The target is a CopG family transcriptional regulator from the Cyanobacteriota/Melainabacteria group, possibly just one domain of the full protein. Its site was a largely helical surface where nonpolar side chains lay among acidic ones. The binder was a 118-residue nanobody, numbered here sequentially along the chain rather than by an antibody scheme. All structures and binding outcomes were predicted by computer, and none was measured in an assay.

Target sequence: MKRQTATKVAKPKVSLDMSVIQRLDESLPLQTDEWNRAEQLLMQLTEFAPNSLVMEVVNAIAVYADDQARRGYILGQEDLAKELKQRVA

Starting nanobody, the first parent sequence: EVQLVESGGGLVQPGGSLRLSCTASGMISLPFIMGWYRQAPGNQRELAATIFLTFITNYADSVKGRFTISRDKNTVYLQMNSLKPEDTAVYYCHLHQPYRYDGSVDYWGQGTQVTVSS

In silico complex, binder last:
Amino acid sequence: MKRQTATKVAKPKVSLDMSVIQRLDESLPLQTDEWNRAEQLLMQLTEFAPNSLVMEVVNAIAVYADDQARRGYILGQEDLAKELKQRVA
Amino acid sequence: EVQLVESGGGLVQPGGSLRLSCTASGMISLPFIMGWYRQAPGNQRELAATIFLTFITNYADSVKGRFTISRDKNTVYLQMNSLKPEDTAVYYCHLHQPYRYDGSVDYWGQGTQVTVSS
């Protein structure tokens, strides 16, 4: 089986308004202590694995993180709505 | 949205050195690839060097060993040593962001002229 060309970026499962997506991008910095730790480990990994595989892992993690942020946003809205209904009731 | 500002071009003698810099402004929350492409008059724009994260680099064969790309946050540097007349070109900063949900996005700088001449 021949290798395919580079994998296209998958669309996120959770659909949000573009203004919300932009605010999430602006509010969720990539450069955190957790990411810096991961980057150091990724750099060590390139000693034993092809750079293309390392880049694919980072791409997959980025897509996963984006999806999680969108789900967290929705969950937060749902929890607030539930709390407000309980206070009124 | 993202804006790229290059600097560091100029006129230099063969064998000389220049250091290009490019700063990406705007909010960039996902991993991205930065680098330089170059275009001599009458030629197609071609890759010179790229960097992903701070350590995954790629170079055109024609510049390997002479050019070094490096990155500090949103600023990328191209150290160009042992310059030759054939390095004369407009050097364009490039940012590729593959993780937008509508597909990948490319941003280009305005270009900075590098001239290697006696």
């Amino acid at each position: 089986m021949k290798r395919q060309t580079a994998t296209k970026v998958a669309k996120p499962k959770v659909s949000l308004d573009m203004s919300v997506i932009q605010r999430l991008d602006e509010s969720l910095p990539l450069q955190t202590d957790e990411w810096n730790r991961a980057e150091q480990l990724l750099m060590q990994l390139t000693e034993f694995a092809p750079n293309s595989l390392v880049m694919e892992v980072v791409n997959a993690i980025a897509v996963y993180a984006d999806d999680q942020a969108r789900r967290g946003y929705i969950l937060g809205q749902e929890d607030l709505a539930k709390e407000l209904k309980q206070r009124v009731a | 949205e993202v804006q790229l500002v290059e600097s560091g071009g100029g006129l230099v003698q063969p064998g000389g050195s220049l250091r290009l810099s490019c700063t990406a402004s705007g909010m960039i929350s996902l991993p991205f690839i930065m680098g330089w492409y170059r275009q001599a008059p009458g030629n197609q724009r071609e890759l010179a060097a790229t960097i992903f994260l701070t350590f995954i680099t790629n170079y055109a064969d024609s510049v390997k060993g002479r050019f070094t790309i490096s990155r500090d946050k949103n600023t990328v540097y191209l150290q160009m040593n042992s310059l030759k007349p054939e390095d004369t070109a407009v050097y364009y900063c490039h940012l590729h962001q593959p993780y937008r949900y509508d597909g990948s996005v490319d941003y280009w700088g305005q270009g900075t002229q590098v001239t290697v001449s006696s």

At the start, the binder's CDR1 lay by target D25, E26 and L30, its CDR2 by E39, L42, M43 and M55, and its CDR3 by I21, D25, N59 and A62. Each candidate was compared with the parent sequence, meaning the best design up to that point.

## Candidate 1: F52A, Y99V, Y101P

F52A, Y99V and Y101P together made the nanobody, in the prediction, a looser binder than the parent sequence. F52 had rested on target M55 and V58, Y99 on N59 and A62, and Y101 on I21. No reliable pose emerged for the variant. Losing the aromatic rings plausibly left too little surface against the target.

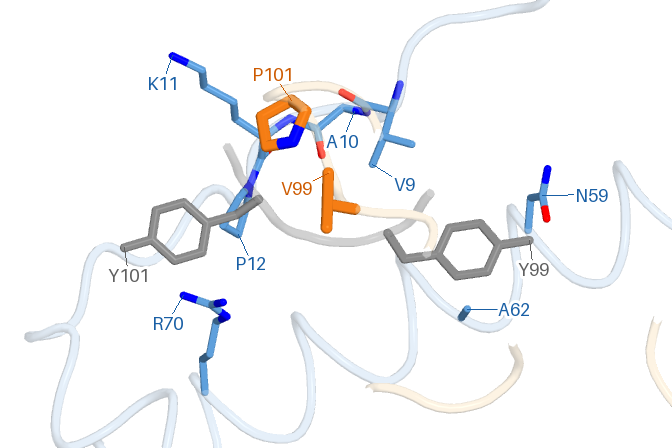
Y99V and Y101P laid onto the parent's pose near target P12, N59 and A62, with old side chains gray, new ones orange and target residues blue. The close-ups each come from a single predicted structure, whose polar contacts are dashed; the discussion ignores those that don't recur across predictions.

## Candidate 2: T54H, S104P

Bearing T54H and S104P, the binder was predicted to bind more strongly. T54 had hydrogen-bonded to target E39 through backbone and side chain, while H54 kept only the side-chain bond. Position 104 made no lasting contact either way. The binder shifted, bringing its F32 onto target L30, L53 onto L42 and R100 into a salt bridge with D66, which may explain the gain. Both substitutions entered the parent sequence.

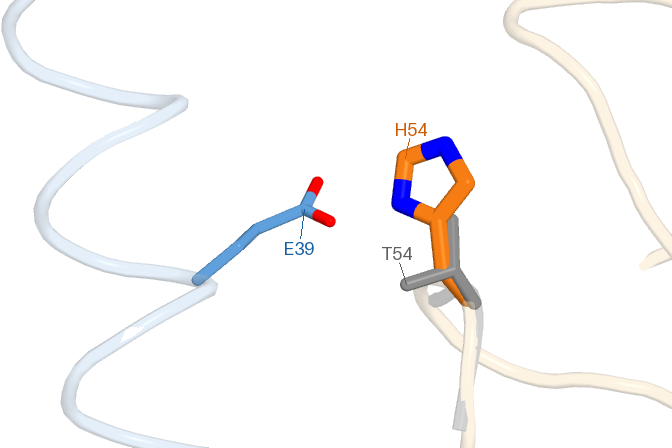
T54H beside target E39.

## Candidate 3: Y101R, V105Y

Y101R with V105Y made predicted binding stronger. In the shifted pose, Y101 had lain against target P12, D66, D67 and R70 and hydrogen-bonded to the V14 backbone. R101 packed on P12 and V63 and formed salt bridges with D66 and D67. A positive charge probably suited these aspartates, despite target R70 nearby. Y105 grazed target V9, where valine had made no regular contact. Both substitutions were carried forward.

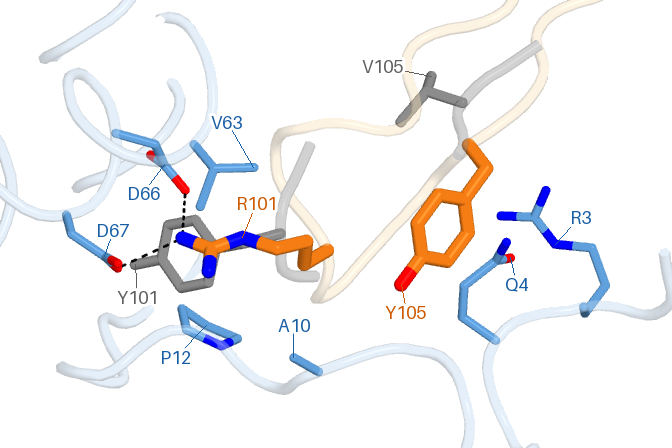
Y101R and V105Y with target Q4, P12, V63, D66 and D67.

## Candidate 4: L30I, L53Y

The L30I, L53Y variant was expected to bind far less tightly than the parent sequence. Binder L30 had packed against target A62 and D66, and L53 against E39 and V58. The variant could not be placed with confidence. Earlier branching at 30 or a bulky ring at 53 may have spoiled the fit.

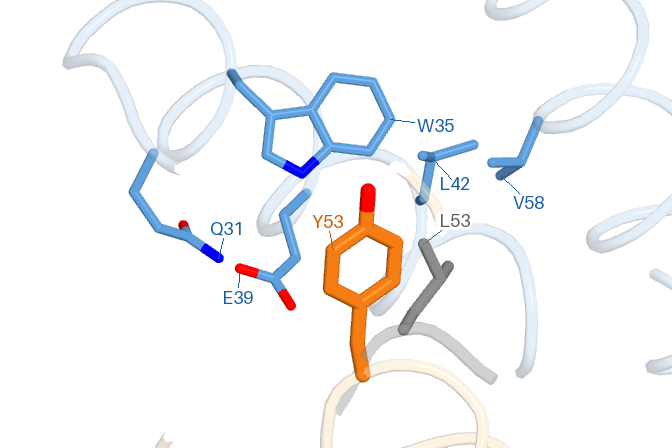
L53Y among target W35, E39, L42 and V58.

## Candidate 5: H54T, D106E

The H54T, D106E variant was modelled as a worse binder than the parent sequence. Threonine regained its backbone hydrogen bond to target E39, and position 106 stayed clear of the target. Elsewhere, binder S29 lost its backbone bond to D25, L53 left V58, and Y99 traded its bond to N59 for one to the M55 backbone. Richer local bonding did not guarantee a better interface.

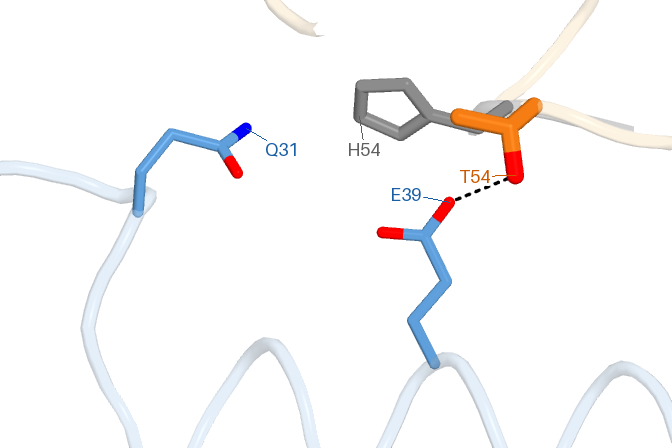
H54T with target Q31 and E39.

## Candidate 6: Y99F, R100S, Y105V

The predicted verdict on Y99F, R100S and Y105V was greatly reduced binding. R100 had packed on target I21, formed salt bridges with D25 and D66, and bonded through its backbone to R70. Serine, short and uncharged, kept none of this. F99 touched N59 without a hydrogen bond, V105 lost target V9, and the pose moved.

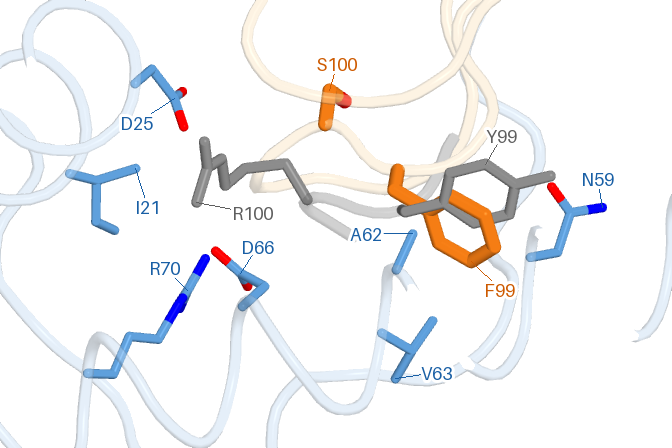
Y99F and R100S with target I21, D25, N59, D66 and R70.

## Candidate 7: Y99R, R101I

Y99R and R101I likely made the nanobody a looser binder, according to the prediction. R99 touched target V63 in place of N59 and A62. I101 lay against D66, D67 and R70 and made a backbone hydrogen bond to D66, but could not form salt bridges. The new arginine at 99 did not take over that charge pairing.

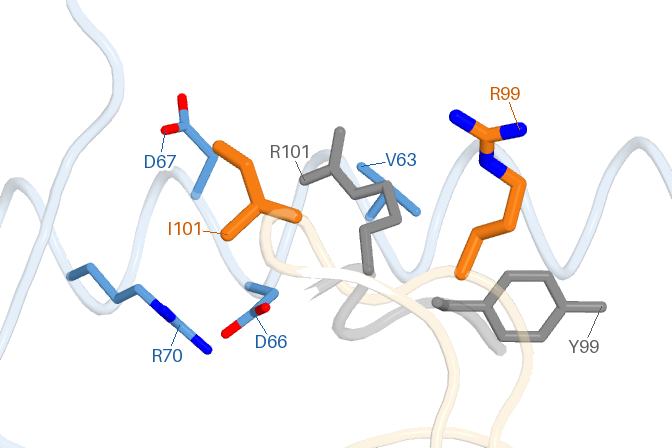
R101I and Y99R with target V63, D66, D67 and R70, the old binder laid onto the new pose.

## Candidate 8: Y99L, Y105I

With Y99L and Y105I, the binder was computed to bind much less strongly. L99 packed on target N59 and V63, giving up A62 and the hydrogen bond to N59, while I105 did not reach V9. Binder R100 also lost I21 and its salt bridge to D66, suggesting that the disturbance spread along CDR3.

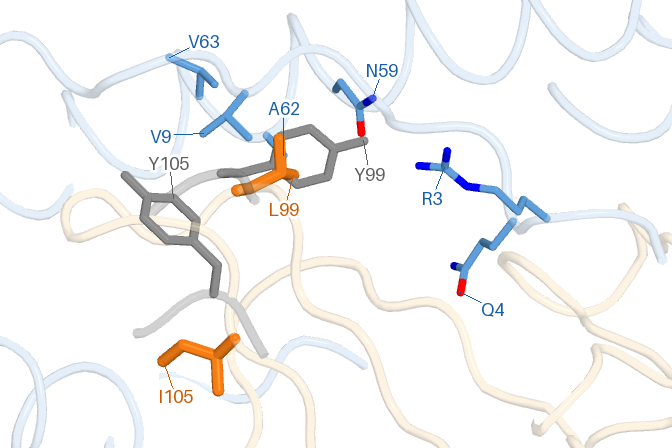
Y99L and Y105I with target V9, N59, A62 and V63.

## Candidate 9: Y99F, Y105V

Y99F with Y105V made modelled binding weaker. F99 stayed against target N59 and A62 but lacked the hydroxyl to bond with N59, and V105 lost V9. Candidate 6 differed only by also carrying R100S and fared worse still, which pointed to a real contribution from R100.

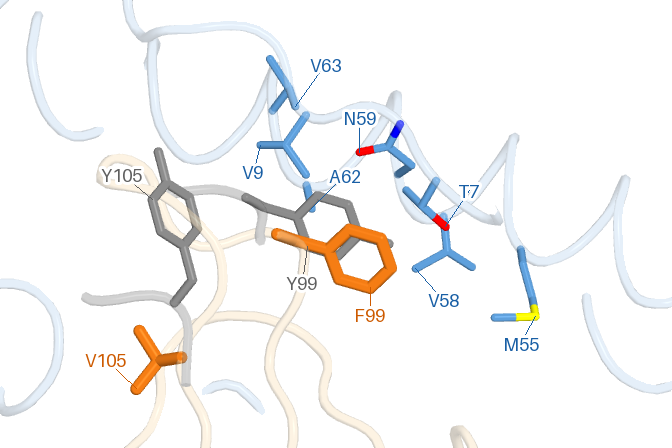
Y99F and Y105V with target V9, N59 and A62.

## Candidate 10: S29F, Y105Q

The S29F, Y105Q variant was predicted to bind far less tightly than the parent sequence. S29 had hydrogen-bonded to target D25 through backbone and side chain. F29 lost those bonds and lay on target L24 and L28, and Q105 made no lasting contact. The new nonpolar packing apparently did not make up for the losses, which included binder Y99's bond to N59.

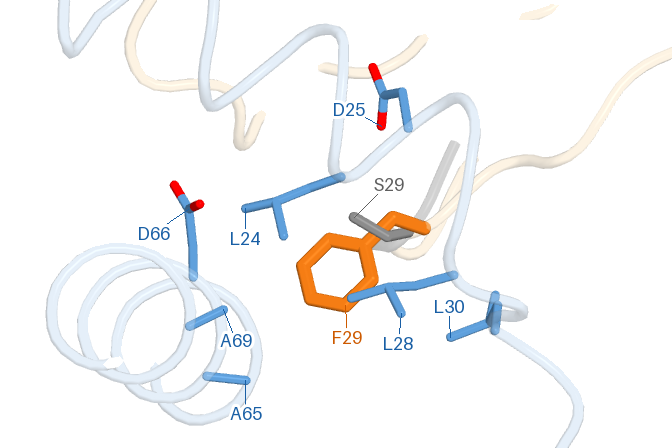
S29F near target L24, D25 and L28.

## Candidate 11: L30P, T57P, Y105I

The L30P, T57P, Y105I variant was a much worse binder than the parent sequence in the prediction. Binder position 30 moved from target A62 and D66 to target L30 and W35, and neighboring S29 let go of D25. P57, like the threonine before it, stayed off the target, and I105 lost V9. Proline restricts the backbone and may have reshaped either loop.

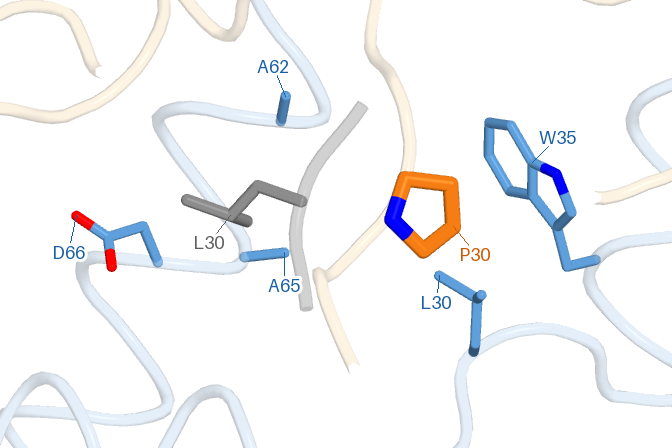
Binder L30P with target L30, W35, A62 and D66.

## Candidate 12: Y105I, D106E

The computed verdict on Y105I and D106E was reduced binding. Only a light touch on target V9 was lost directly, since position 106 made no regular contact with either side chain. That hardly explained the result, though binder Y99 also lost its bond to N59 and R100 left I21. An indirect effect on CDR3's shape was possible.

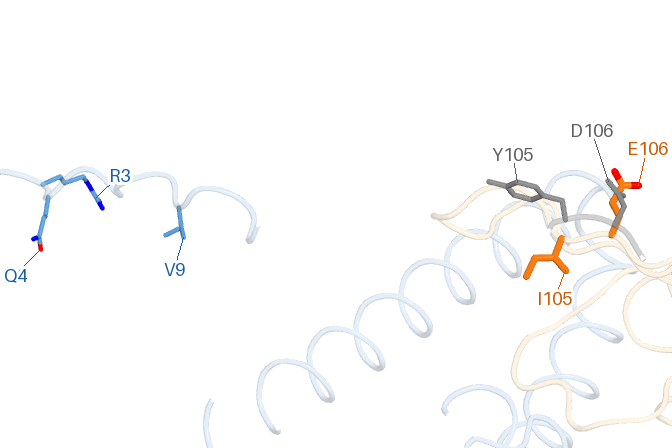
Y105I and D106E with target R3, Q4 and V9.

## Candidate 13: S29E, Y99T

S29E and Y99T made the nanobody a far looser predicted binder than the parent sequence. S29 had bonded to target D25 and Y99 to N59, and the variant had no dependable pose. Glutamate could have been repelled by D25, while threonine was probably too short to replace tyrosine against N59 and A62.

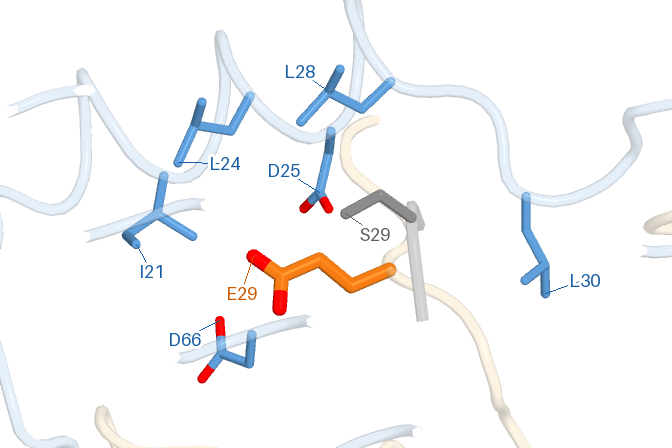
S29E laid onto the parent's pose near target D25, L28 and D66.

## Candidate 14: H54K, R101L, D102E

Bearing H54K, R101L and D102E, the binder was expected to bind less strongly. K54 packed on target E39 and bonded to it through the backbone, replacing histidine's side-chain bond without forming a salt bridge. L101 kept only P12, losing V63, D66 and D67. E102 retained aspartate's salt bridge to R70 and exchanged packing on P12 for a bond to S15. The lost charge at 101 was a plausible cause.

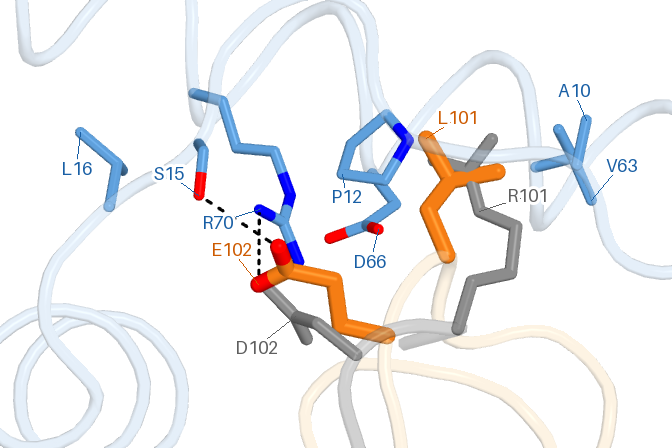
R101L and D102E with target P12, S15, D66 and R70.

## Candidate 15: M27W, R101K

M27W with R101K made predicted binding much weaker. W27 stayed on target D25 and E26 and exchanged P29 for Q22. K101, although still positive, held no stable contact with the target. Arginine's longer reach and broad guanidinium group may have been needed to engage D66 and D67, though W27 could share the blame.

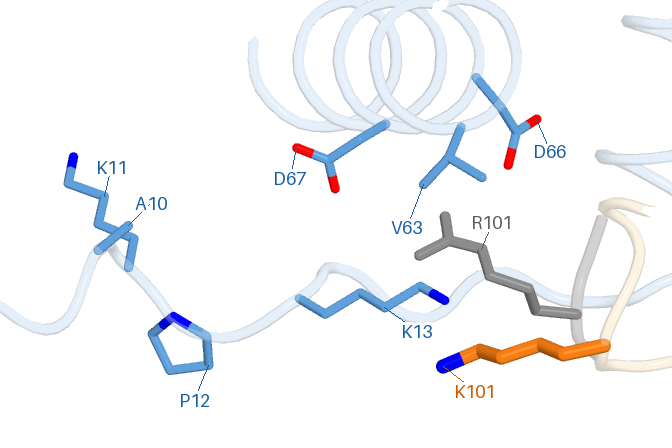
R101K with target P12, V63, D66 and D67.

## Candidate 16: L30K, L53I, D106Y

The L30K, L53I, D106Y variant was modelled as binding far less tightly than the parent sequence. Binder L30 had lain on target A62 and D66, L53 on E39 and V58, and D106 clear of the target. With no trustworthy pose, the cause stayed unclear. As in candidate 4, both leucines had been replaced together.

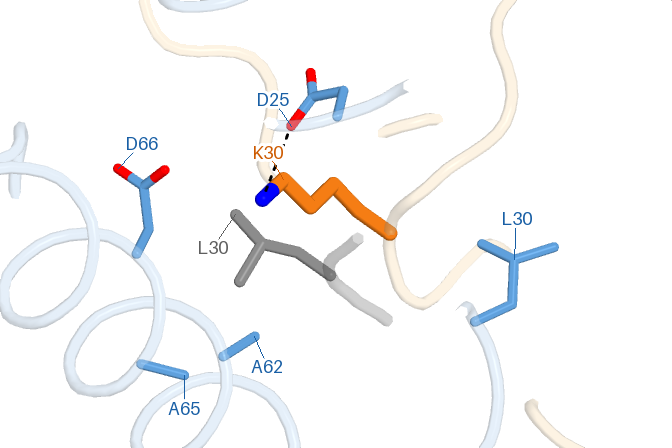
Binder L30K near target D25, A62 and D66.

## Candidate 17: I33T, H96K, Y99W

The I33T, H96K, Y99W variant was a better predicted binder than the parent sequence. W99 gave up tyrosine's hold on target N59 and packed on A62 and D66. T33 newly brushed M55, and position 96 stayed off the target. The pose shifted, moving binder M27 from E26 onto M18, I21 and Q22, while S29 lost its bonds to D25, which thus seemed dispensable. The broad indole and M27's new nonpolar contacts may have helped, but no substitution was tested alone. All were carried forward.

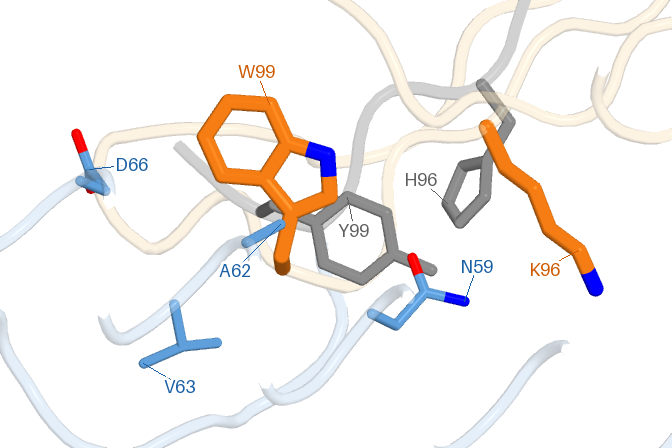
Y99W and H96K with target N59, A62, V63 and D66.

## Candidate 18: I56P, R101Y

The verdict on I56P and R101Y was sharply reduced predicted binding. I56 had packed on target N51 and M55. R101 had lain along V9, A10, P12 and V63 while pairing with D66 and D67. The variant yielded no reliable pose. Tyrosine removed the charge, and proline may have distorted CDR2.

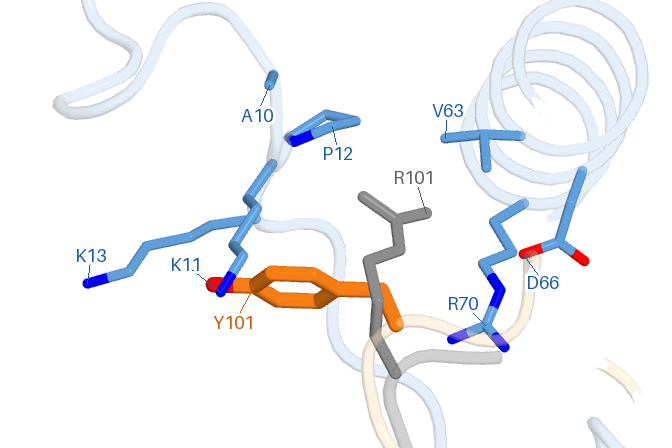
R101Y with target P12, V63, D66 and R70.

## The best design and what the target wanted

Candidate 17 was the best overall, carrying I33T, T54H, H96K, Y99W, Y101R, S104P and V105Y. It was predicted to bind far better than the start, with moderate confidence in its interface.

Final sequence: EVQLVESGGGLVQPGGSLRLSCTASGMISLPFTMGWYRQAPGNQRELAATIFLHFITNYADSVKGRFTISRDKNTVYLQMNSLKPEDTAVYYCHLKQPWRRDGPYDYWGQGTQVTVSS

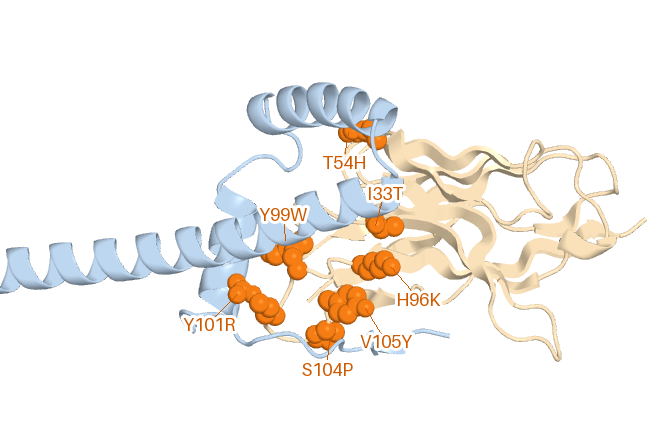
The whole final complex, target pale blue and binder pale orange, with side chains that differ from the start as orange spheres.

The predictions favored charge matching in CDR3: binder R100 against target D25, R101 against D66 and D67, and an acidic residue at 102 against R70. They also favored tryptophan at 99 over target A62 and D66, and tyrosine at 105 near the target's N-terminal stretch.

The rest of the favored interface was mostly nonpolar. Binder M27 covered target M18 and I21, while binder L30, P31 and F32 gathered on target L30, W35 and V58. In CDR2, F52, L53, F55 and I56 covered target W35, L42, M43, M55 and V58, and H54 hydrogen-bonded to E39.

The predictions argued against shortening R100, replacing R101 even with lysine, putting non-aromatic residues at 99 or 105, placing a bulky or acidic residue at 29, or replacing the leucines at 30 and 53. Candidates with proline at 30, 56, 57 or 101 also fared poorly. Because substitutions always came in groups, these preferences remained inferences, with R100 the most directly supported.